The target is the CRISPR-associated endoribonuclease Cas2 from Methylococcaceae.

Target sequence: MTRLWLITYDISDDDDRKKAHDILKNYGKRVQYSVFECHLSDNGLSMLRDRLLDEIDSADSLRWYPLCTWCSATVFFQGLGLPPEDEAFFLQ

Starting binder sequence: GKEEKIRERIAVILYDFVKDFREYKKKMSEEKIKELYKKFIELLKKHGFPVEVESPRNLIVPIDPDQVEKLIKVKDELRKVLKELVKQ

Computed backbone of the complex, before any changes:
């Protein structure tokens, strides 16, 4: 099962930004500068996050925007098997 | 279709967030940048967008496409915060 994600990135280094772009192309399509639209399964999401985080430094950022109707944090993440809001927020 | 137009509008707003953060962060100390991220999260929550923050580098924010007008409000308020933080 897959879900639609919009993913944005702010990466300062040109080489790192190109690597992130090349990785994202395997999972979806660019719809704006530094914005990708990706259809991801739970496994696909986990793999993509790990690969992208390996390519960025502490000053860079990724933002993950799953698109869903009638979202609430509790209902949404229960359906994905992800930890509750409090655990997800503090796993860093 | 209508759904595609809404997705395009959301993507533009998300691009605006990236652009504004990139432009304004250049003018800020690390302390101000931390405050910016905190304020951004507060604005998202204020307008009904759940925020799952796993790290400063990796933020998850579910978006209901039917609430795009609220996302525009976040964008507008964020620009005010950016200008205030840079003035300091």
């Amino acid at each position: 099962m897959t879900r639609l994600w919009l993913i944005t990135y702010d990466i300062s280094d040109d080489d790192d930004r190109k690597k992130a772009h090349d990785i994202l192309k395997n999972y979806g399509k660019r719809v704006q500068y530094s914005v990708f639209e990706c259809h991801l399964s739970d496994n696909g999401l986990s793999m993509l996050r790990d690969r992208l985080l390996d390519e960025i430094d502490s000053a860079d950022s990724l933002r993950w925007y799953p698109l869903c109707t009638w979202c609430s944090a509790t209902v949404f993440f229960q359906g994905l098997g992800l930890p509750p809001e409090d655990e997800a927020f503090f796993l860093q | 279709g209508k759904e595609e137009k809404i997705r395009e509008r959301i993507a533009v707003i998300l691009y605006d967030f990236v652009k504004d953060f990139r432009e304004y962060k250049k003018k800020m100390s690390e302390e101000k940048i931390k405050e910016l991220y905190k304020k951004f999260i507060e604005l998202l929550k204020k307008h009904g967008f759940p925020v799952e923050v796993e790290s400063p580098r990796n933020l998850i924010v579910p978006i209901d496409p039917d609430q795009v007008e609220k996302l525009i409000k976040v964008k507008d308020e964020l620009r005010k915060v950016l200008k205030e933080l840079v003035k300091q």

All structures and outcomes here come from a model that predicts the complex and scores its interface, and none is confirmed by experiment.

## Design 1: the loop after the second strand

What do Pro62Tyr, Ile63Ala and Pro65Arg do to the starting binder?

Predicted binding is greatly reduced, and the model cannot place the binder reliably. Binder Pro62 originally rests against target Pro66, Cys71 and Phe76, while binder Ile63 lies on target Tyr65 and Leu67. Losing loop rigidity and nonpolar surface may both matter. The starting binder remains the working design.

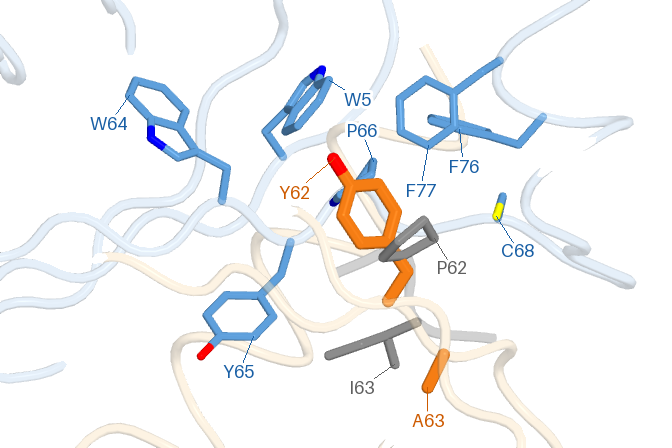
Ile63Ala and Pro62Tyr overlaid on the earlier pose near target Tyr65, Pro66 and Phe76, with old side chains gray, new ones orange and target residues blue. In every panel, a dashed line is a polar contact in that particular model; the text counts only contacts that most of the models share.

## Design 2: in and around the second strand

How does the binder fare with Arg57Ser, Leu59Phe and Pro65Val?

It is predicted to bind much worse, and it shifts on the target. Ser57 lacks the arginine's hydrogen bonds to the backbone of target Leu53 and Ile56. Phe59 keeps a backbone bond to target Trp64 but loses the one to Leu62. New bonds from Ser57 to target Arg63 and from Val65 to target Cys68 apparently do not compensate.

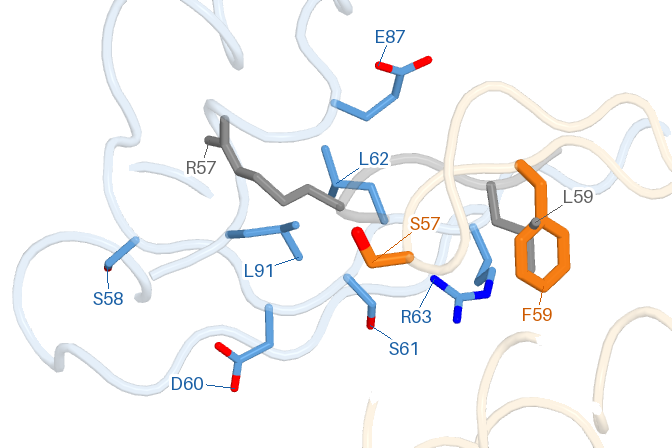
Arg57Ser and Leu59Phe beside target Ser61, Leu62 and Arg63.

## Design 3: position 57

What happens with Arg57Asn alone?

Computed binding goes down sharply, leaving no dependable arrangement of the complex. In the working design, this loop arginine reaches the backbone of target Leu53 and Ile56. Asparagine is much shorter, and this version of the binder may depend on that reach.

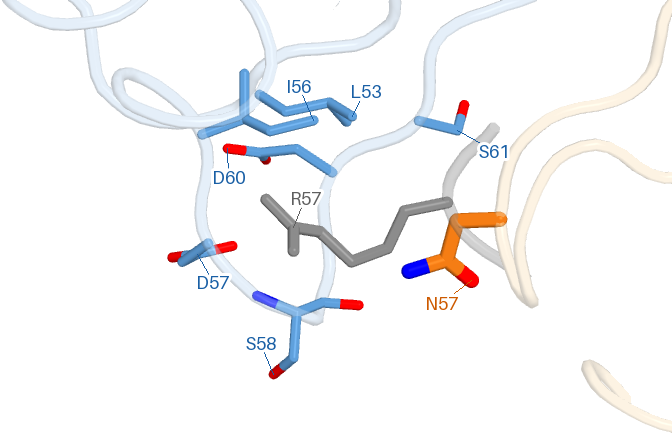
Arg57Asn overlaid on the earlier pose near target Leu53, Ile56 and Asp57.

## Design 4: the first helix and both strands

How do Val12Thr, Glu54Tyr and Asn58Asp work together?

The design is far inferior by the score. The salt bridge to target Arg49 passes from binder Glu54 to Asp58, which lacks the asparagine's hydrogen bond to target Trp64. Tyr54 leans on target Arg49, and Thr12 bonds to target Gln32. The binder also moves, and its Glu52 leaves target Phe77, so the new contacts may come at the expense of overall fit.

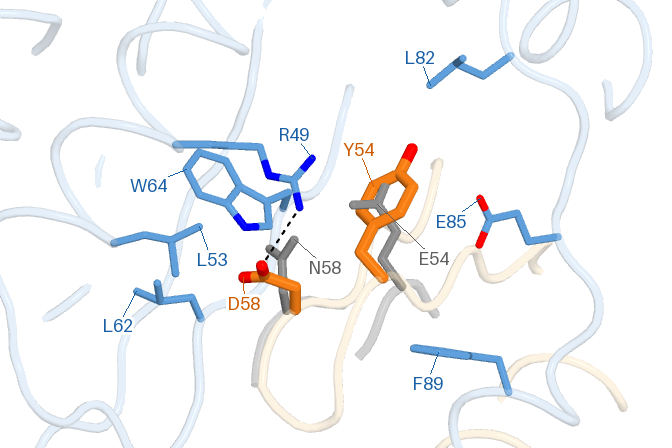
Asn58Asp and Glu54Tyr with target Arg49, Leu53 and Trp64.

## Design 5: position 59

Does Leu59Ile, a swap between isomers, make a difference?

Predicted binding is greatly reduced. Binder Leu59 pairs its backbone with target Leu62 and Trp64, as neighboring strands do in a sheet, and rests on target Arg63. With isoleucine the binder shifts, and this residue only grazes the target. The altered side-chain shape may disturb the pairing.

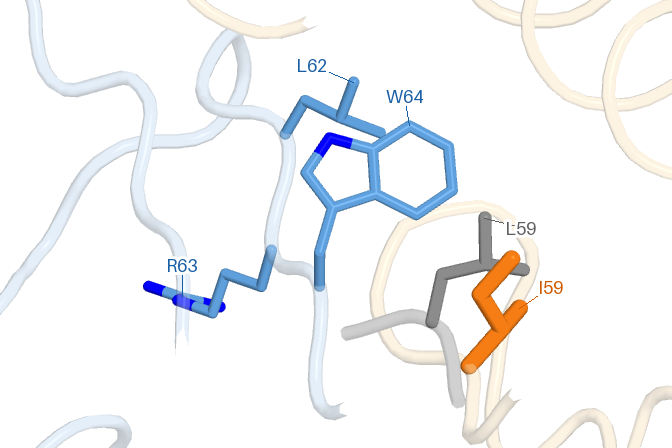
Leu59Ile beside target Leu62, Arg63 and Trp64.

## Design 6: position 58

What follows from Asn58Val in the binder's second strand?

The design is predicted to bind far worse, and its placement is uncertain. Valine's side chain cannot make the hydrogen bond that asparagine forms with target Trp64, which may be a loss this binder cannot absorb.

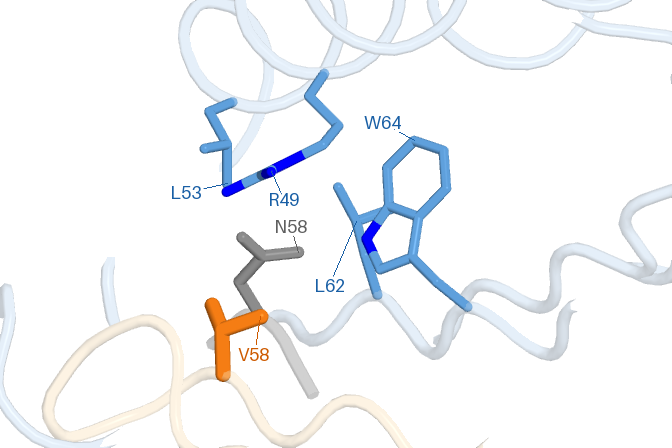
Asn58Val overlaid on the earlier pose near target Leu53, Leu62 and Trp64.

## Design 7: two tyrosines and a methionine

What is the effect of Glu54Tyr, Arg57Tyr and Ile63Met?

Computed binding drops steeply, with no trustworthy complex to inspect. The swaps remove the charge that pairs with target Arg49, replace the arginine that bonds to the target backbone, and reshape the side chain lying on target Tyr65 and Leu67. Any of these could contribute.

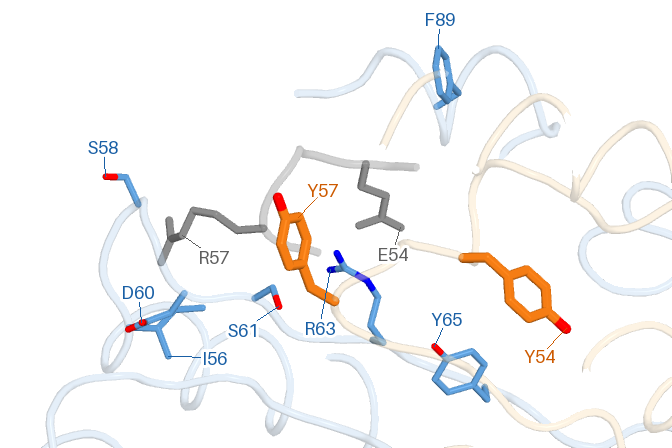
Arg57Tyr and Glu54Tyr overlaid on the earlier pose, with target Ile56, Asp60 and Arg63.

## Design 8: nonpolar residues on the strands

How does the binder respond to Val53Trp, Glu54Met and Asn58Phe?

It is far inferior by the score, and the model settles on no clear placement. Binder Val53 has no lasting target contact, but Glu54 and Asn58 make polar links to target Arg49 and Trp64. Their replacements cannot reproduce those links, and the added rings may crowd the strands.

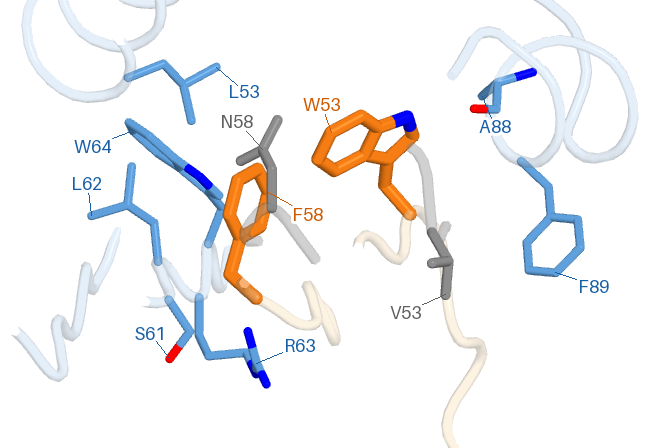
Asn58Phe and Val53Trp overlaid on the earlier pose, with target Leu53, Leu62 and Trp64.

## Design 9: position 50

What does Pro50Glu do in the loop before the first strand?

Predicted binding is much reduced, and the binder's position becomes unreliable. Its Pro50 sits against target Ala73. Proline restricts the backbone, so a flexible, charged replacement may loosen the loop, though this small contact alone does not explain so large a drop.

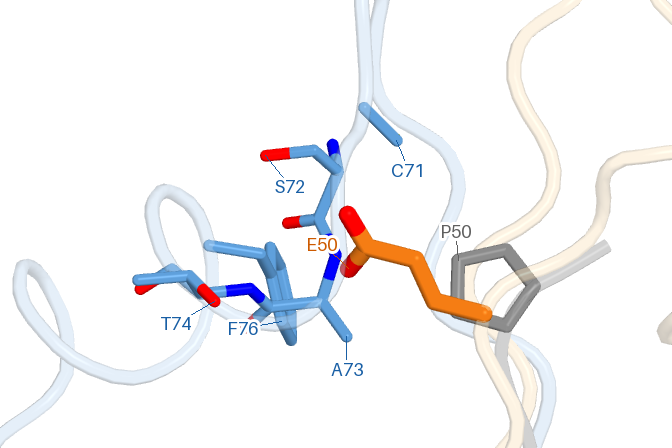
Pro50Glu overlaid on the earlier pose near target Ser72, Ala73 and Thr74.

## Design 10: the first helix and position 58

What comes of combining Val12Glu, Phe21Glu and Asn58Val?

Predicted binding is improved, and this becomes the working design. Where binder Phe21 has no stable target contact, Glu21 forms a salt bridge with target Arg63. Binder Lys25 and Tyr37 also gain hydrogen bonds to the backbone of target Ala59. Glu12, like the valine before it, only brushes target Gln32, and Val58 trades the bond to target Trp64 for light contact with a nonpolar patch.

Asn58Val alone is harmful in the starting binder, so its effect appears to be offset or altered here. The new charge pair is a plausible reason, but no design isolates it.

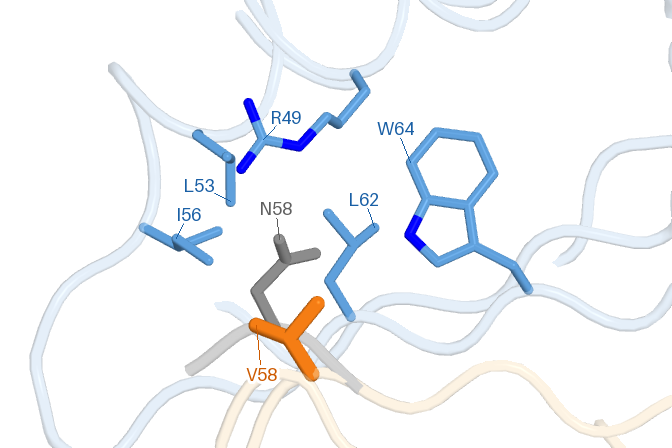
Asn58Val among target Leu53, Ile56, Leu62 and Trp64.

## Design 11: the loop before the second strand

With those three swaps carried forward, what does Arg57Asn do?

Computed binding goes up, and the swap joins the working design. By this stage the arginine lies against target Ile56, Ser58 and Asp60 without its original side-chain hydrogen bonds. Asparagine's short amide bonds to the backbone of target Asp57 and Asp60, while the main-chain link to target Leu62 persists. Binder Tyr37 gains contact with target Asp60, although binder Ile60 and Pro62 lose contact with target Leu80 and Phe76, respectively.

The same swap is strongly unfavorable in design 3. Its value depends on the surrounding sequence, perhaps because the loop now sits differently.

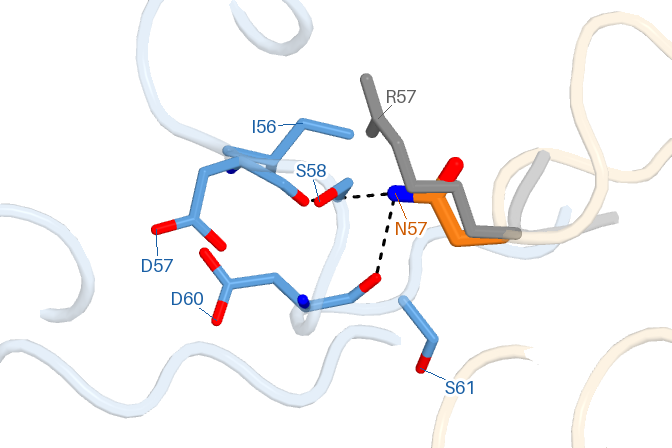
Arg57Asn beside target Asp57, Ser58 and Asp60.

## Design 12: the second helix and two prolines

Where do Tyr37Ser, Pro50Arg and Pro62Met lead?

The design is predicted to bind worse and is set aside. Small Ser37 loses the tyrosine's hydrogen bond and its contact with target Ala59, Asp60 and Ser61. Arg50 finds no steady partner, and Met62 touches target Ser72 instead of Pro66 and Cys71. Binder Arg22 also leaves target Asp10. The cost may be spread over these sites.

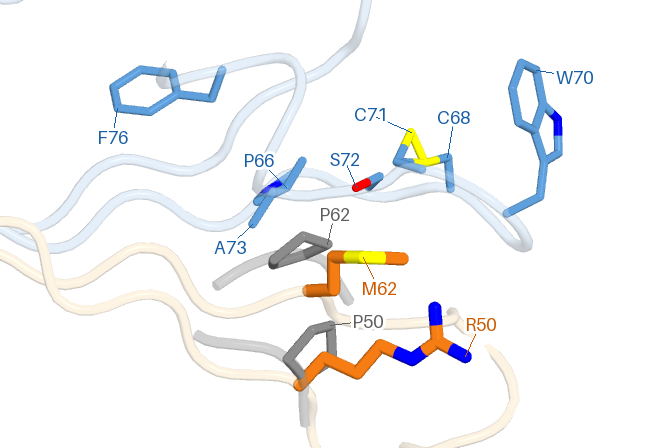
Pro62Met and Pro50Arg with target Pro66, Cys71 and Ser72.

## Design 13: threonine in the second strand

How does Leu59Thr compare with the working design?

Predicted binding is essentially unchanged, and leucine stays. Thr59 preserves the backbone bonds to target Leu62 and Trp64. Binder Val58 gains contact with target Leu62, while binder Glu21 comes near the like charge of target Asp10.

Threonine and isoleucine both branch next to the backbone, so branching alone cannot explain design 5, which also starts from a different sequence. Keeping the strands paired seems to matter more.

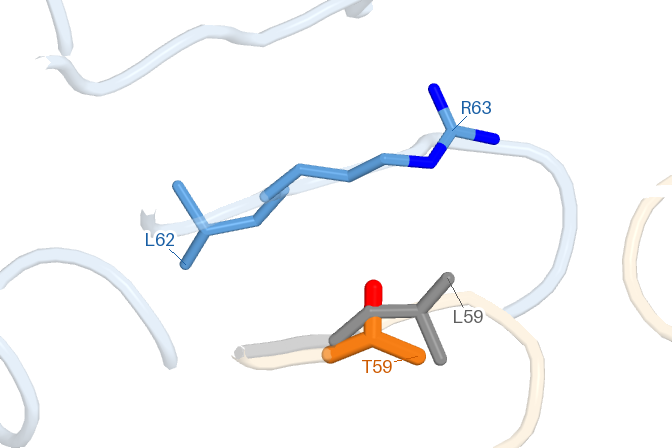
Leu59Thr beside target Leu62 and Arg63.

## Design 14: the first helix and position 59

What results from Glu12Ser, Leu14Lys and Leu59Tyr?

Computed binding falls a long way, and no reliable complex emerges. Binder Leu14 nestles against target Leu6, Thr8 and Tyr65, a largely nonpolar surface where lysine's charge is probably costly. Tyr59 may also upset the strand pairing, whereas Glu12 has little contact to lose.

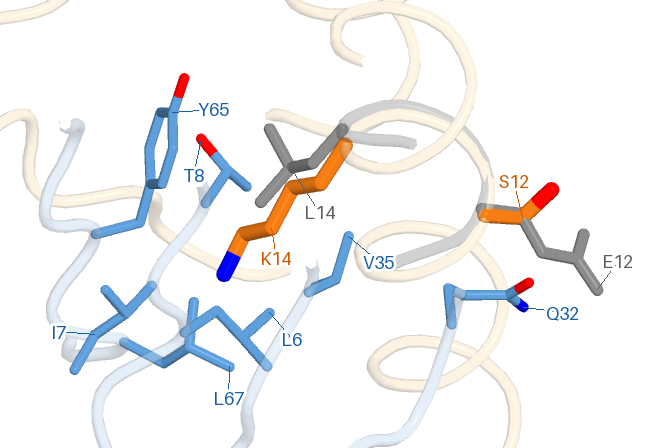
Leu14Lys and Glu12Ser overlaid on the earlier pose near target Leu6, Thr8, Gln32 and Tyr65.

## Design 15: position 21 and two isoleucines

What changes with Glu21Asn, Ile60Val and Ile63Met?

The design is far inferior by the score and cannot be placed with confidence. Neutral Asn21 cannot form the salt bridge with target Arg63. Val60 shortens a side chain that fits against target Trp5, Trp64, Pro66 and Phe76, and Met63 is more flexible than isoleucine. Both charge pairing and close packing may suffer.

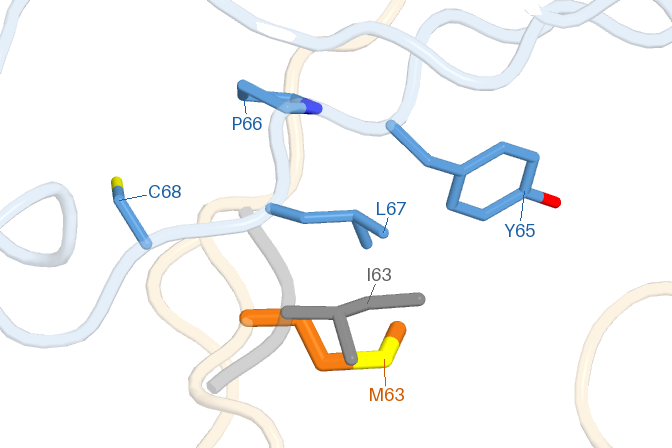
Ile63Met overlaid on the earlier pose beside target Tyr65, Pro66, Leu67 and Cys68.

## Design 16: two helices and a loop

How do Glu21Met, Lys32Gln and Asn57Arg fare?

Predicted binding is greatly reduced, leaving the binder's placement in doubt. Its Lys32 has no regular target contact, so the likelier causes are the loss of the charge facing target Arg63 and of the amide bonding to target Asp57 and Asp60. Their shares cannot be separated here.

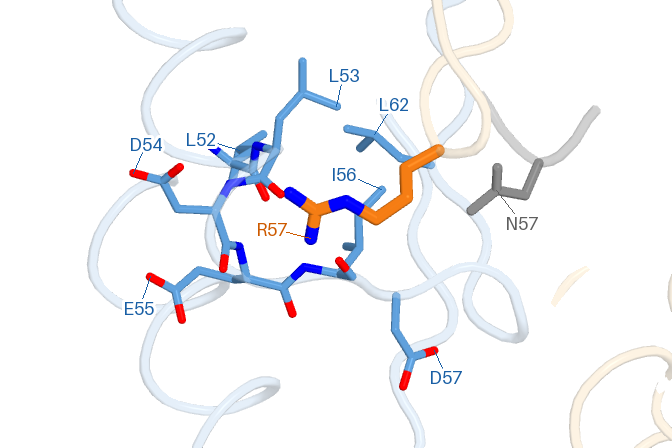
Asn57Arg overlaid on the earlier pose near target Leu53, Ile56 and Asp57.

## Design 17: position 50 and the second strand

What do Pro50Asp, Leu59Ser and Val61Ala do together?

The binder is predicted to bind much worse and moves on the target. Asp50 makes new backbone bonds with target Ala73 and Val75, but Ser59 and Ala61 no longer pair with the target strand at Leu62 and Trp64. Binder Tyr37 and Ile60 lose contacts too. Serine and alanine may support the strand's shape less well than the residues they replace.

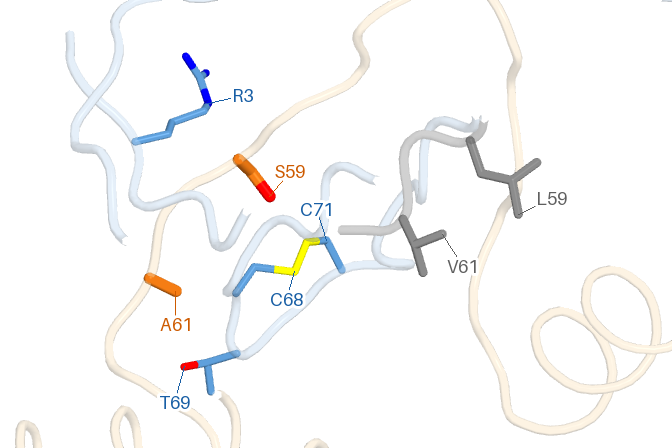
Leu59Ser and Val61Ala, with the old binder overlaid on the new pose, near target Cys68, Thr69 and Cys71.

## Design 18: positions 15, 37 and 61

What is the outcome of Tyr15Trp, Tyr37His and Val61Lys?

Computed binding goes down steeply. Trp15 adds target Ser34 to its contacts with Gln32 and Tyr33, but His37 retains only target Asp60. Lys61 loses valine's backbone bond to target Trp64 and its contact with Tyr65. The binder shifts, and its Asn57 and Leu59 lose their bonds to target Leu62. The disrupted pairing probably outweighs any gain from the larger ring.

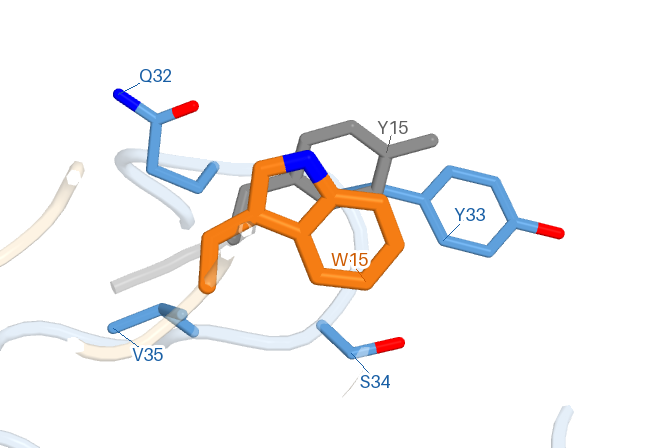
Tyr15Trp beside target Gln32, Tyr33 and Ser34.

## Design 19: positions 21, 57 and 61

How does the working design take Glu21Leu, Asn57Tyr and Val61Met?

Predicted binding is much reduced, with no convincing placement. Leucine cannot pair with the charge of target Arg63, tyrosine probably overshoots the backbone groups that binder Asn57 reaches, and methionine may fit poorly against target Tyr65. None of these swaps is kept.

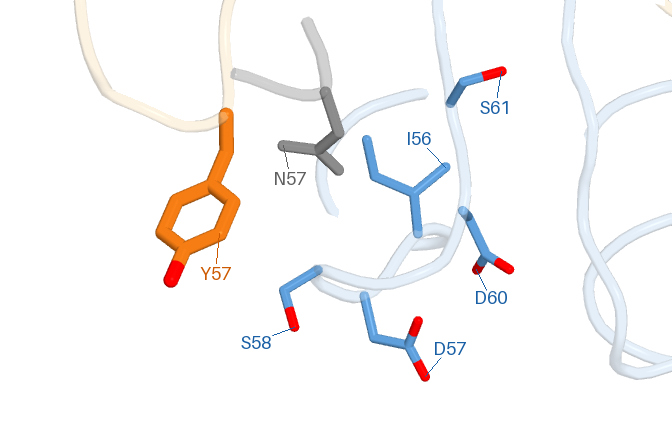
Asn57Tyr overlaid on the earlier pose near target Asp57, Ser58 and Asp60.

## What the predictions favor

The best overall is design 11, which carries Val12Glu, Phe21Glu, Arg57Asn and Asn58Val. It is predicted to bind far better than the starting binder, and its interface is modelled with confidence.

Final sequence: GKEEKIRERIAEILYDFVKDEREYKKKMSEEKIKELYKKFIELLKKHGFPVEVESPNVLIVPIDPDQVEKLIKVKDELRKVLKELVKQ

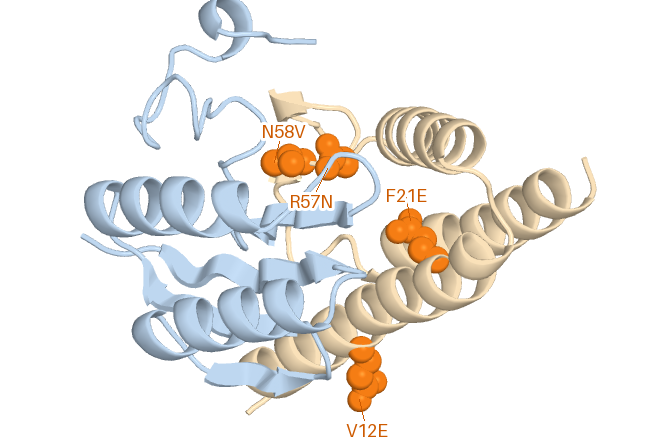
The whole final complex, with the target pale blue, the binder pale orange and side chains that differ from the start shown as orange spheres.

The predictions favor a binder whose residues 57 to 63 pair backbone to backbone with the target from Leu62 to Cys68. Nonpolar binder Ile60, Val61, Pro62 and Ile63 cover the adjoining surface, while position 59 accepts leucine or threonine with the pairing intact. On the binder's first helix, Ile10 and Leu14 supply nonpolar contact around target Leu6, and Tyr15 lies against target Gln32 and Tyr33.

Around this core, the favored design matches charges: binder Glu21 with target Arg63, binder Glu54 with target Arg49, and the unvaried binder Arg7 and Lys25 with target Glu37 and Asp10. Binder Tyr37 and Asn57 offer hydrogen bonds to the target backbone from Asp57 to Asp60, though asparagine is favored only once Glu12, Glu21 and Val58 are present.

The predictions disfavor designs that pull the paired strands apart, put lysine at binder position 14 or 61, remove the acid at 21 or 54, or replace the prolines at 50 and 62. Most of these warnings rest on combined swaps, and even a single swap can reverse its predicted effect when the surrounding sequence changes.